The target is the large ribosomal subunit protein uL23c from Florideophyceae, a group of red algae. Its site is a largely nonpolar surface of helix, strand and loop, with several charged side chains. The binder is a 78-residue minibinder that meets it with two helices.

Target sequence: MLKNKQSSLVDLVHKPVLTDKTTRLLEDNQYCFTVRKDANKKEIKQAIEKLFQVKIIKINTLIKPQKQRTVGKFKGKKTLFKKAIVKLHPDDQIALFPEN

Starting binder: SPADKRFARDLRLAERMFLFYMRFLDLMMQEARREGLSEDYIRYYERLKEELIEDYKRLVEKLIRRHERRKREEEEQQ

Modelled complex:
């Protein structure tokens, strides 16, 4: 079955993190996402660079405990997730924000 | 005033980050369609966009409350 294997990029990066704290990262051209807990830095870098046609110059990851009760399989039931903070090349910041 | 300048900056950062993340989700949906993934992936990303909008509203409300507090503090120091 090719859809899940072919979609490793789509399954790898879950959701962006928009909070008061993470908006400050934009001053350093940094962005925060939750990612699959077994993703490594190389996989995250390759996925984001290919998908958005950007260059990542720095990646930091950390495992965060998450206490949640999940009904069904859509979110998984693990208490751990991984947060990735990526820094883009300064030129790519301009390409991601339209000027109008 | 210093509080007004901080509020304006915080709001600009929040808006720019929100717009970037909305485009990010649109790109993920396009990639899912390009790869021929099931409609469950598209619905998932649509739900994430709805969640992001709510997160943005809560962030703006928090920034407004913080700004109001800072303005009161500035007035009390006069």
């Amino acid at each position: 079955m090719l859809k899940n294997k072919q979609s490793s990029l789509v399954d790898l990066v879950h959701k962006p993190v928009l909070t008061d704290k993470t908006t400050r990262l934009l001053e350093d051209n940094q962005y925060c996402f939750t990612v699959r807990k077994d993703a490594n830095k190389k996989e995250i870098k390759q996925a984001i660079e290919k998908l958005f046609q950007v260059k990542i110059i720095k990646i930091n990851t950390l495992i965060k405990p998450q206490k949640q009760r999940t009904v069904g399989k859509f979110k998984g039931k693990k208490t751990l997730f991984k947060k990735a903070i990526v820094k883009l090349h300064p030129d790519d910041q301009i390409a991601l924000f339209p000027e109008n | 005033s210093p509080a007004d300048k901080r509020f304006a900056r915080d709001l600009r950062l929040a808006e720019r980050m929100f717009l970037f993340y909305m485009r990010f989700l649109d790109l993920m949906m396009q990639e899912a369609r390009r790869e021929g993934l099931s409609e469950d992936y598209i619905r998932y990303y649509e739900r994430l966009k709805e969640e992001l909008i709510e997160d943005y509203k809560r962030l703006v409300e928090k920034l407004i409350r913080r700004h109001e507090r800072r303005k009161r503090e500035e007035e009390e120091q006069q």

All structures and outcomes here are computed, and no affinity has been measured. Each step mutates the best design so far, called the incumbent. Mutated residues always belong to the binder.

## Step 1

Q: Does a variant with M17->W, Y21->H and K62->H gain or lose affinity compared with the starting design?

A: It loses a great deal of predicted affinity. On helix 1, Y21 lies against target P16, V17, L18, Y31 and F33 and hydrogen-bonds to the backbone of target C32. The shorter histidine keeps only P16. W17 reaches further target residues but leaves Y31, and H62 on helix 2 gives up a salt bridge to target D20. Any of these could contribute.

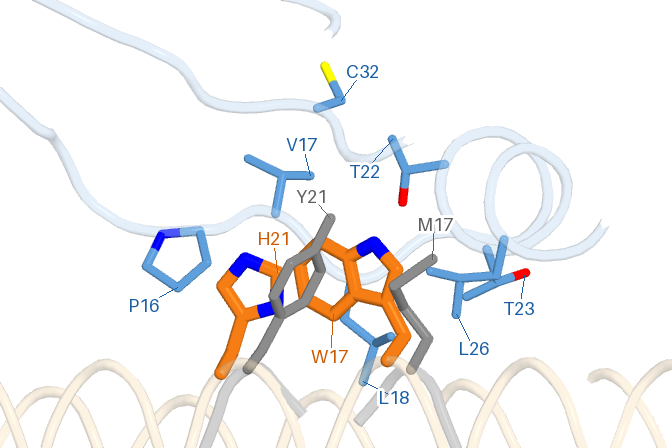
M17->W and Y21->H near target P16, L18, T23 and C32, with old side chains gray, new ones orange and target residues blue. Only one of the repeated predictions is pictured each time, with dashes for its possible hydrogen bonds; the text counts only contacts that most of the models share.

## Step 2

Q: Do F24->T, E35->R and L48->E leave binding intact?

A: Yes, predicted binding is essentially untouched. F24, on helix 1, covers target V13, P16, F33 and F52, whereas threonine retains only F52. R35 merely grazes the target, and E48 stays against target K15, where its negative charge might compensate. The contacts do not explain why so much lost packing costs so little. The starting design remains the incumbent.

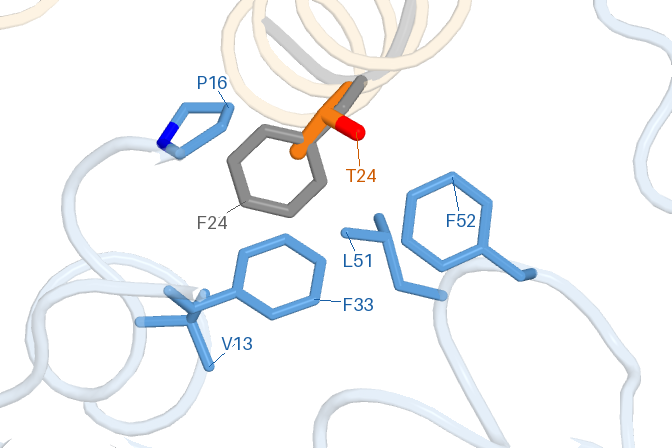
F24->T beside target V13, P16, F33 and F52.

## Step 3

Q: Is binding increased, decreased or unchanged by R16->I and L48->N?

A: Increased, in the prediction, and this variant becomes the incumbent. Position 16 on helix 1 switches from target F97 to target L26, a natural partner for a nonpolar isoleucine. On helix 2, N48 stays against target K15 and offers it a polar neighbor. Either could help, and both mutations carry forward.

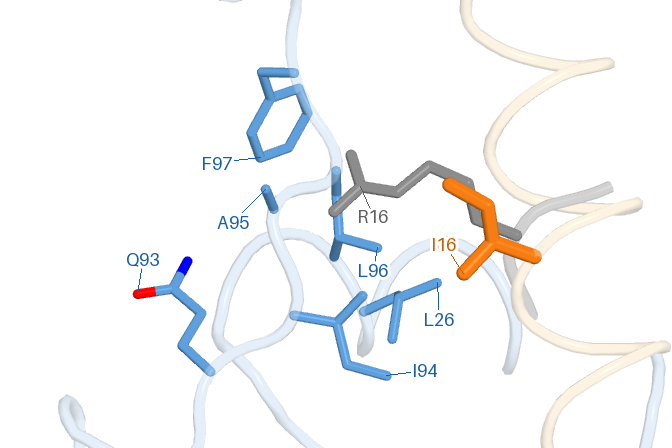
R16->I with target L26, L96 and F97.

## Step 4

Q: Imagine the incumbent with F24->I, L59->I and R66->H. How would its affinity compare?

A: Predicted affinity is lower. I24 keeps target F33 and F52 but no longer reaches V13, P16 or L51. On helix 2, I59 loses touch with target D20, and H66 drops the salt bridge to that same aspartate. Since threonine at 24 is tolerated in step 2, the losses around D20 may share the blame.

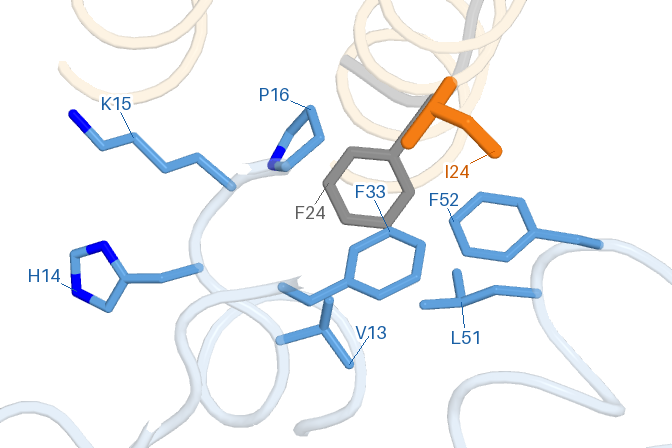
F24->I among target V13, P16, F33, L51 and F52.

## Step 5

Q: What do M17->F, F18->L and E31->I do to affinity?

A: They lower it sharply in the model. All lie on helix 1. F17 keeps methionine's partners, target L18, T23, L26 and Y31, and adds T22. Binder L18 loses the phenylalanine's contact with target L18, while I31 keeps target V10 and adds Q6. Contact loss is modest for such a drop, so perhaps a rigid ring fits poorly where flexible methionine sits.

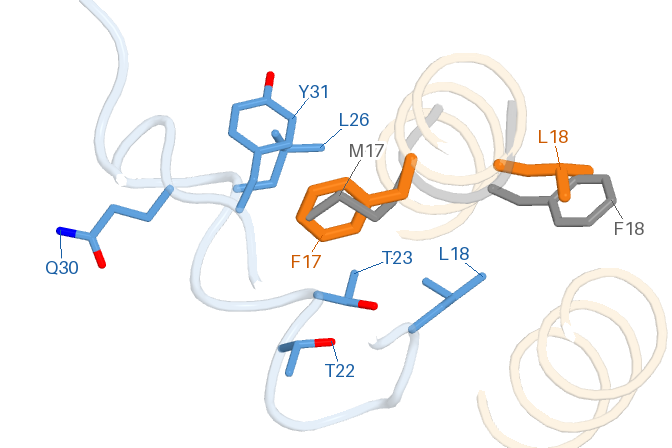
M17->F and F18->L near target L18, T22, T23, L26 and Y31.

## Step 6

Q: With Y21->L, F24->V and E35->Q, does the binder gain or lose affinity?

A: It is predicted to lose affinity. L21 still meets target P16 and L18, but it misses Y31 and F33 and has no hydroxyl for the C32 backbone. V24 touches only target F52. Q35 gains hydrogen bonds to target S7, apparently too little to make up for shrinking two neighboring aromatics.

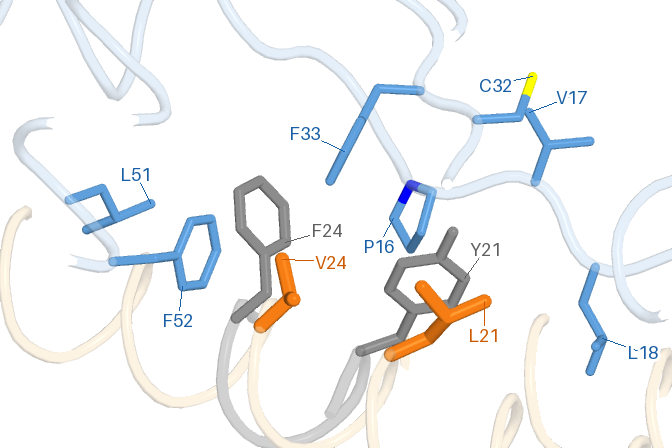
Y21->L and F24->V facing target P16, L18, C32, F33 and F52.

## Step 7

Q: Does binding survive R12->I, F24->Y and R66->L intact?

A: No, modelled binding is severely impaired. Position 12 stays clear of the target. Y24 keeps the phenylalanine's contacts and adds hydrogen bonds to the backbone of target V13 and H14. L66 loses the salt bridge to target D20, and binder Y41 loses its hydrogen bond to target D11. Burying a hydroxyl may cost more than its bonds repay, but the lost polar contacts could equally be responsible.

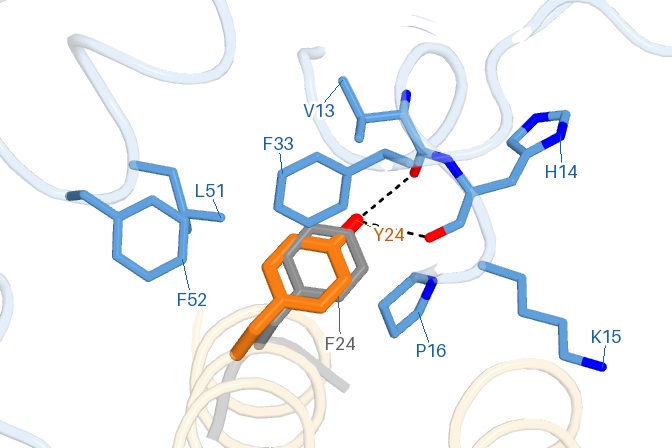
F24->Y with target V13, H14, P16, F33 and F52.

## Step 8

Q: How would you classify the effect of E35->Q and K62->F: increased, decreased or unchanged binding?

A: Unchanged, as computed, so the incumbent stays. Position 35 only brushes the target, before and after. F62 rests against target D20 but cannot form lysine's salt bridge. That bridge seems dispensable, perhaps because binder R66 also pairs with D20.

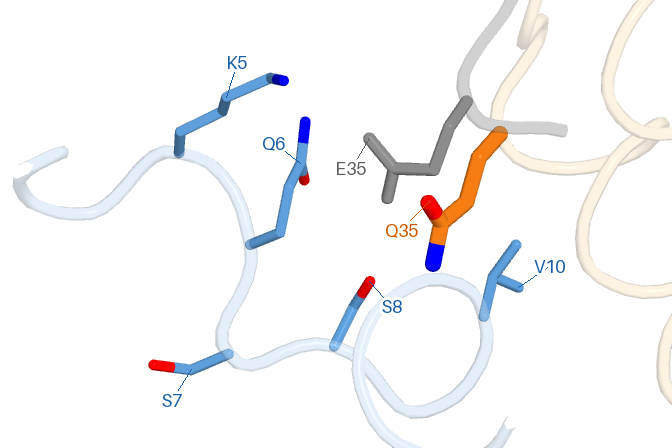
E35->Q near target Q6, S8 and V10.

## Step 9

Q: Suppose the incumbent carries Y21->R, R34->E and L37->I. How does its affinity compare?

A: Expected affinity is far lower. Position 34 is out of contact, and I37, in the binder's loop, still touches target V10. R21 keeps only target L18 and loses the C32 hydrogen bond. The binder also shifts, breaking the salt bridge from its R9 to target E27. A charge replacing the ring on this nonpolar patch is the likeliest cause.

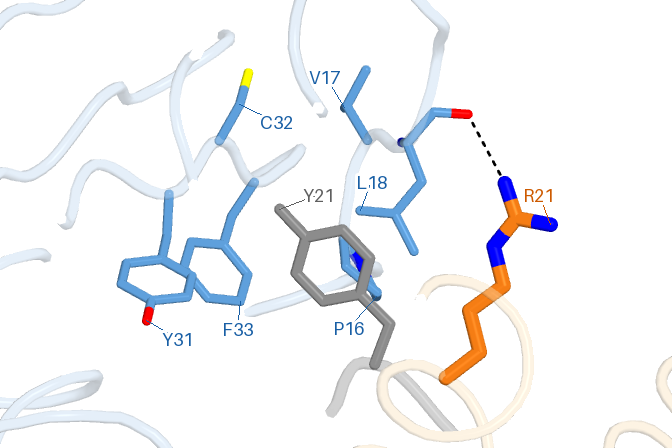
Y21->R with target P16, L18, Y31, C32 and F33.

## Step 10

Q: What happens to affinity with M17->F, E31->L and Y45->N?

A: The prediction falls steeply. F17 again adds target T22, and binder Y21 loses contact with target Y31, which hints at crowding. L31 touches target Q6 and V10. On helix 2, N45 gives up tyrosine's packing and backbone hydrogen bond at target V10. Both F17 variants fare badly, but both also replace E31 with a nonpolar residue, so the two effects cannot be separated.

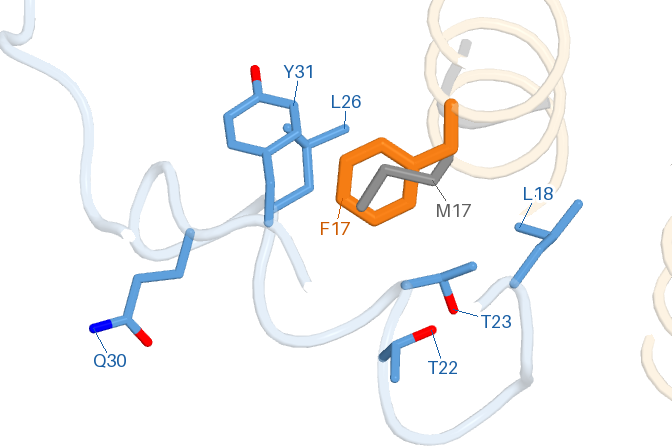
M17->F among target L18, T22, T23, L26 and Y31.

## Step 11

Q: Do R12->K, Y21->N and K62->R bring a gain or a loss of affinity?

A: A predicted loss. K12 stays off the target, and R62 keeps the charge but only skims target T19 and D20. N21 reaches just target P16, leaving the aromatic neighbors and the C32 backbone behind. Every variant that replaces Y21 has fallen, which suggests that its ring and hydroxyl suit this spot.

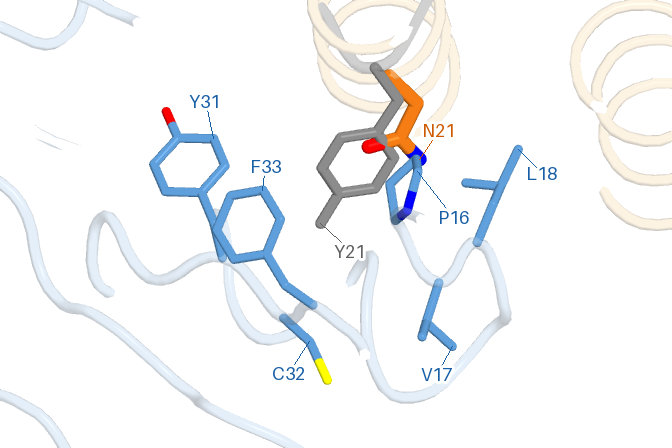
Y21->N beside target P16, L18, Y31, C32 and F33.

## Step 12

Q: Do A8->P, E35->Q and Y56->K leave binding intact?

A: Yes, computed binding is about the same, and the incumbent stands. Position 8, early in helix 1, does not engage the target, and Q35 barely does. On helix 2, K56 weakens tyrosine's contact with target L18. Several other binder residues surround that leucine, which may make the loss affordable.

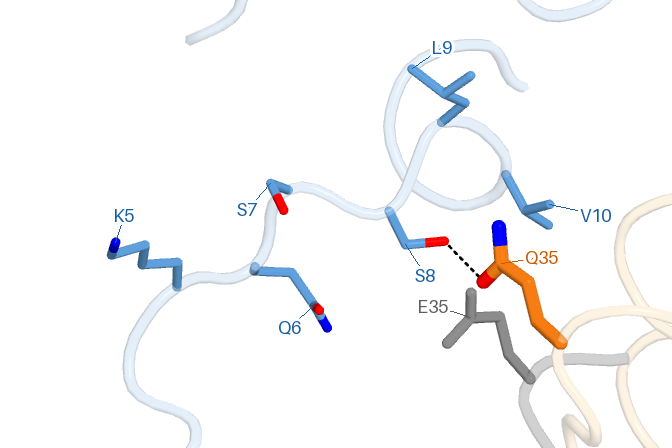
E35->Q alongside target Q6, S8 and V10.

## Step 13

Q: Do L13->D, I16->V and R34->K increase binding, decrease it or leave it unchanged?

A: It is unchanged in the model, so none is kept. On helix 1, D13 and V16 both still touch target L26, and K34 remains out of contact. D13 puts a negative charge near target E27 at no evident cost, perhaps because water screens the repulsion.

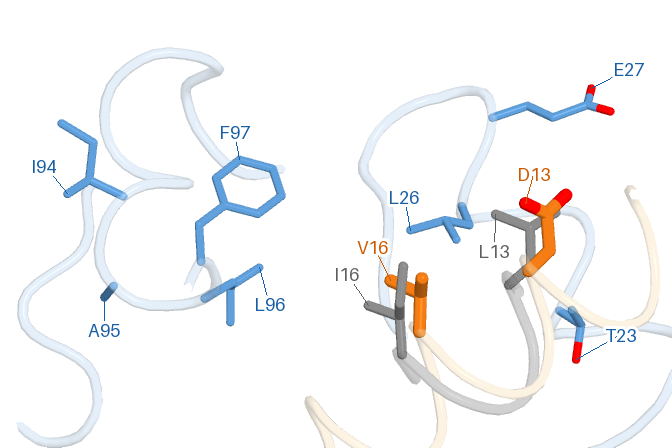
L13->D and I16->V near target T23, L26 and E27.

## Step 14

Q: Picture a binder differing from the incumbent only by M17->S and Y45->P. How would its affinity compare?

A: Predicted affinity is comparable, and the incumbent stays. S17 only grazes target L18, T23 and L26. P45 loses tyrosine's hold on target V10, and proline usually strains a helix. The contacts do not explain this tolerance. It does suggest that position 17 accepts less bulk more readily than more, and that losing Y45 is not enough to explain step 10.

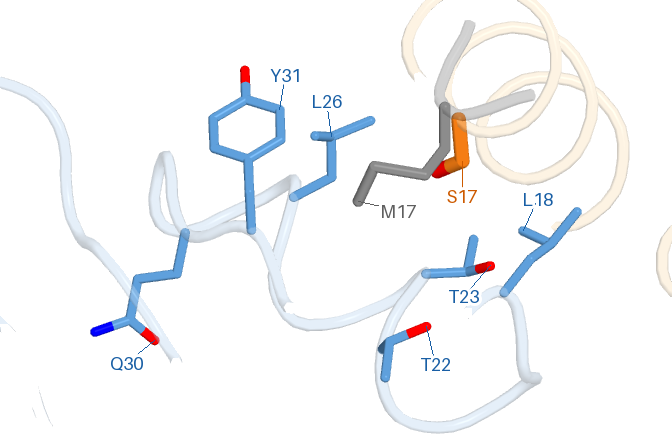
M17->S facing target L18, T23, L26 and Y31.

## Step 15

Q: What do L13->R, F20->T and Y41->K do to affinity?

A: They raise predicted affinity, and all three pass into a new incumbent. R13 keeps target L26 and E27, extends to T23 and R24, and forms a salt bridge with E27, despite the like charge of R24. T20, also on helix 1, keeps target Y31 and trades F52 and I94 for L96. On helix 2, K41 replaces tyrosine's hydrogen bond to target D11 with a salt bridge, though it leaves V10. Charge pairing is a plausible source of the gain, but no mutation is isolated.

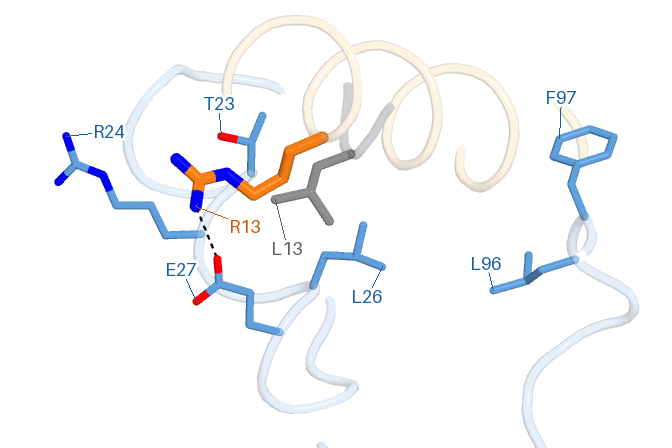
L13->R with target T23, R24, L26 and E27.

## Step 16

Q: Does adding M29->I, Y44->D and K62->F gain or lose affinity?

A: It gains predicted affinity, and this variant takes over as incumbent. Position 29 is off the interface, and D44 loses a faint contact with target H14. F62 exchanges the salt bridge to target D20 for packing against it. The same mutation is part of a neutral variant in step 8, and the contacts offer no clear reason for the gain here.

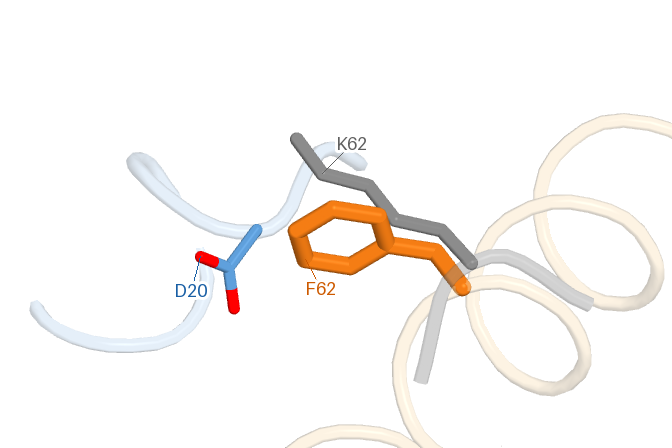
K62->F beside target D20.

## Step 17

Q: Is binding still intact after F18->Y, L19->R and E61->R?

A: Yes, it is predicted to be essentially the same, so the incumbent holds. On helix 1, Y18 keeps a ring against target L18, and R19 only brushes target F97. Position 61 on helix 2 makes no lasting contact with either side chain.

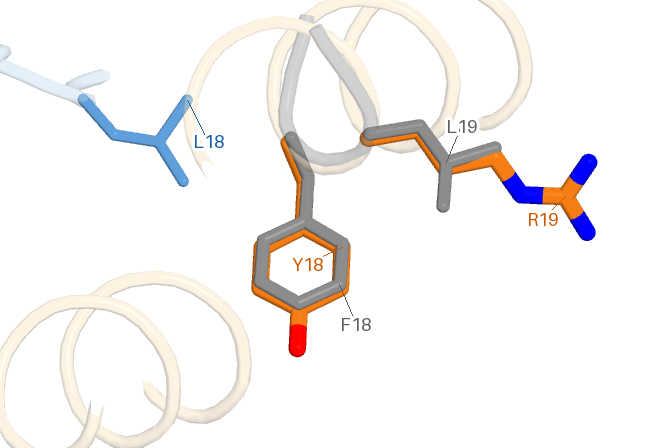
F18->Y and L19->R with target L18.

## The resulting design

The best design comes from step 16 and carries L13->R, R16->I, F20->T, M29->I, Y41->K, Y44->D, L48->N and K62->F. It is predicted to bind far better than the start, with a confidently modelled interface.

Final binder: SPADKRFARDLRRAEIMFLTYMRFLDLMIQEARREGLSEDKIRDYERNKEELIEDYKRLVEFLIRRHERRKREEEEQQ

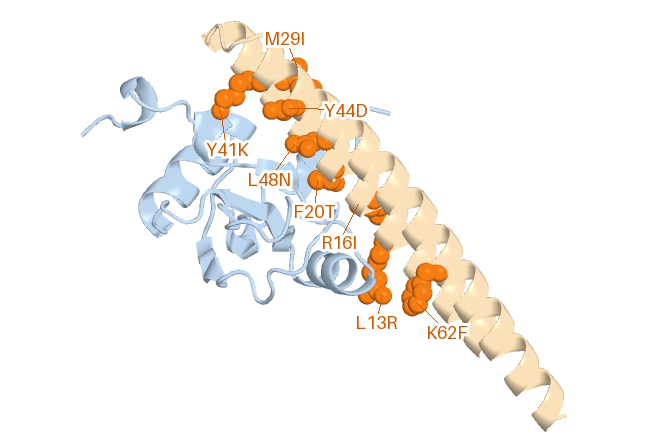
The final complex, with the target pale blue, the binder pale orange and side chains that differ from the start as orange spheres.

## What this target wants

The predictions favor a helix laid across the nonpolar patch formed by target P16, L18, Y31, F33 and F52. Binder Y21 is the best-supported anchor, with its ring on the patch and a hydrogen bond to the target C32 backbone. Phenylalanine is the safest choice at binder position 24, although one threonine variant holds level. Position 17 suits methionine and tolerates serine, while 18 accepts either phenylalanine or tyrosine against target L18.

Around this patch, the favored design places a small nonpolar residue at 16 against target L26, threonine at 20 against target Y31, and asparagine at 48 by target H14 and K15. Its positive side chains meet the target's acids: R13 with E27, K41 with D11, and R66 with D20. Position 62 need not be charged.

The predictions argue against replacing Y21, putting aromatic bulk at 17, or adding a hydroxyl to F24. Variants that remove R66 or make E31 nonpolar also fare poorly. Because every mutation comes with others, these preferences are inferences from combinations.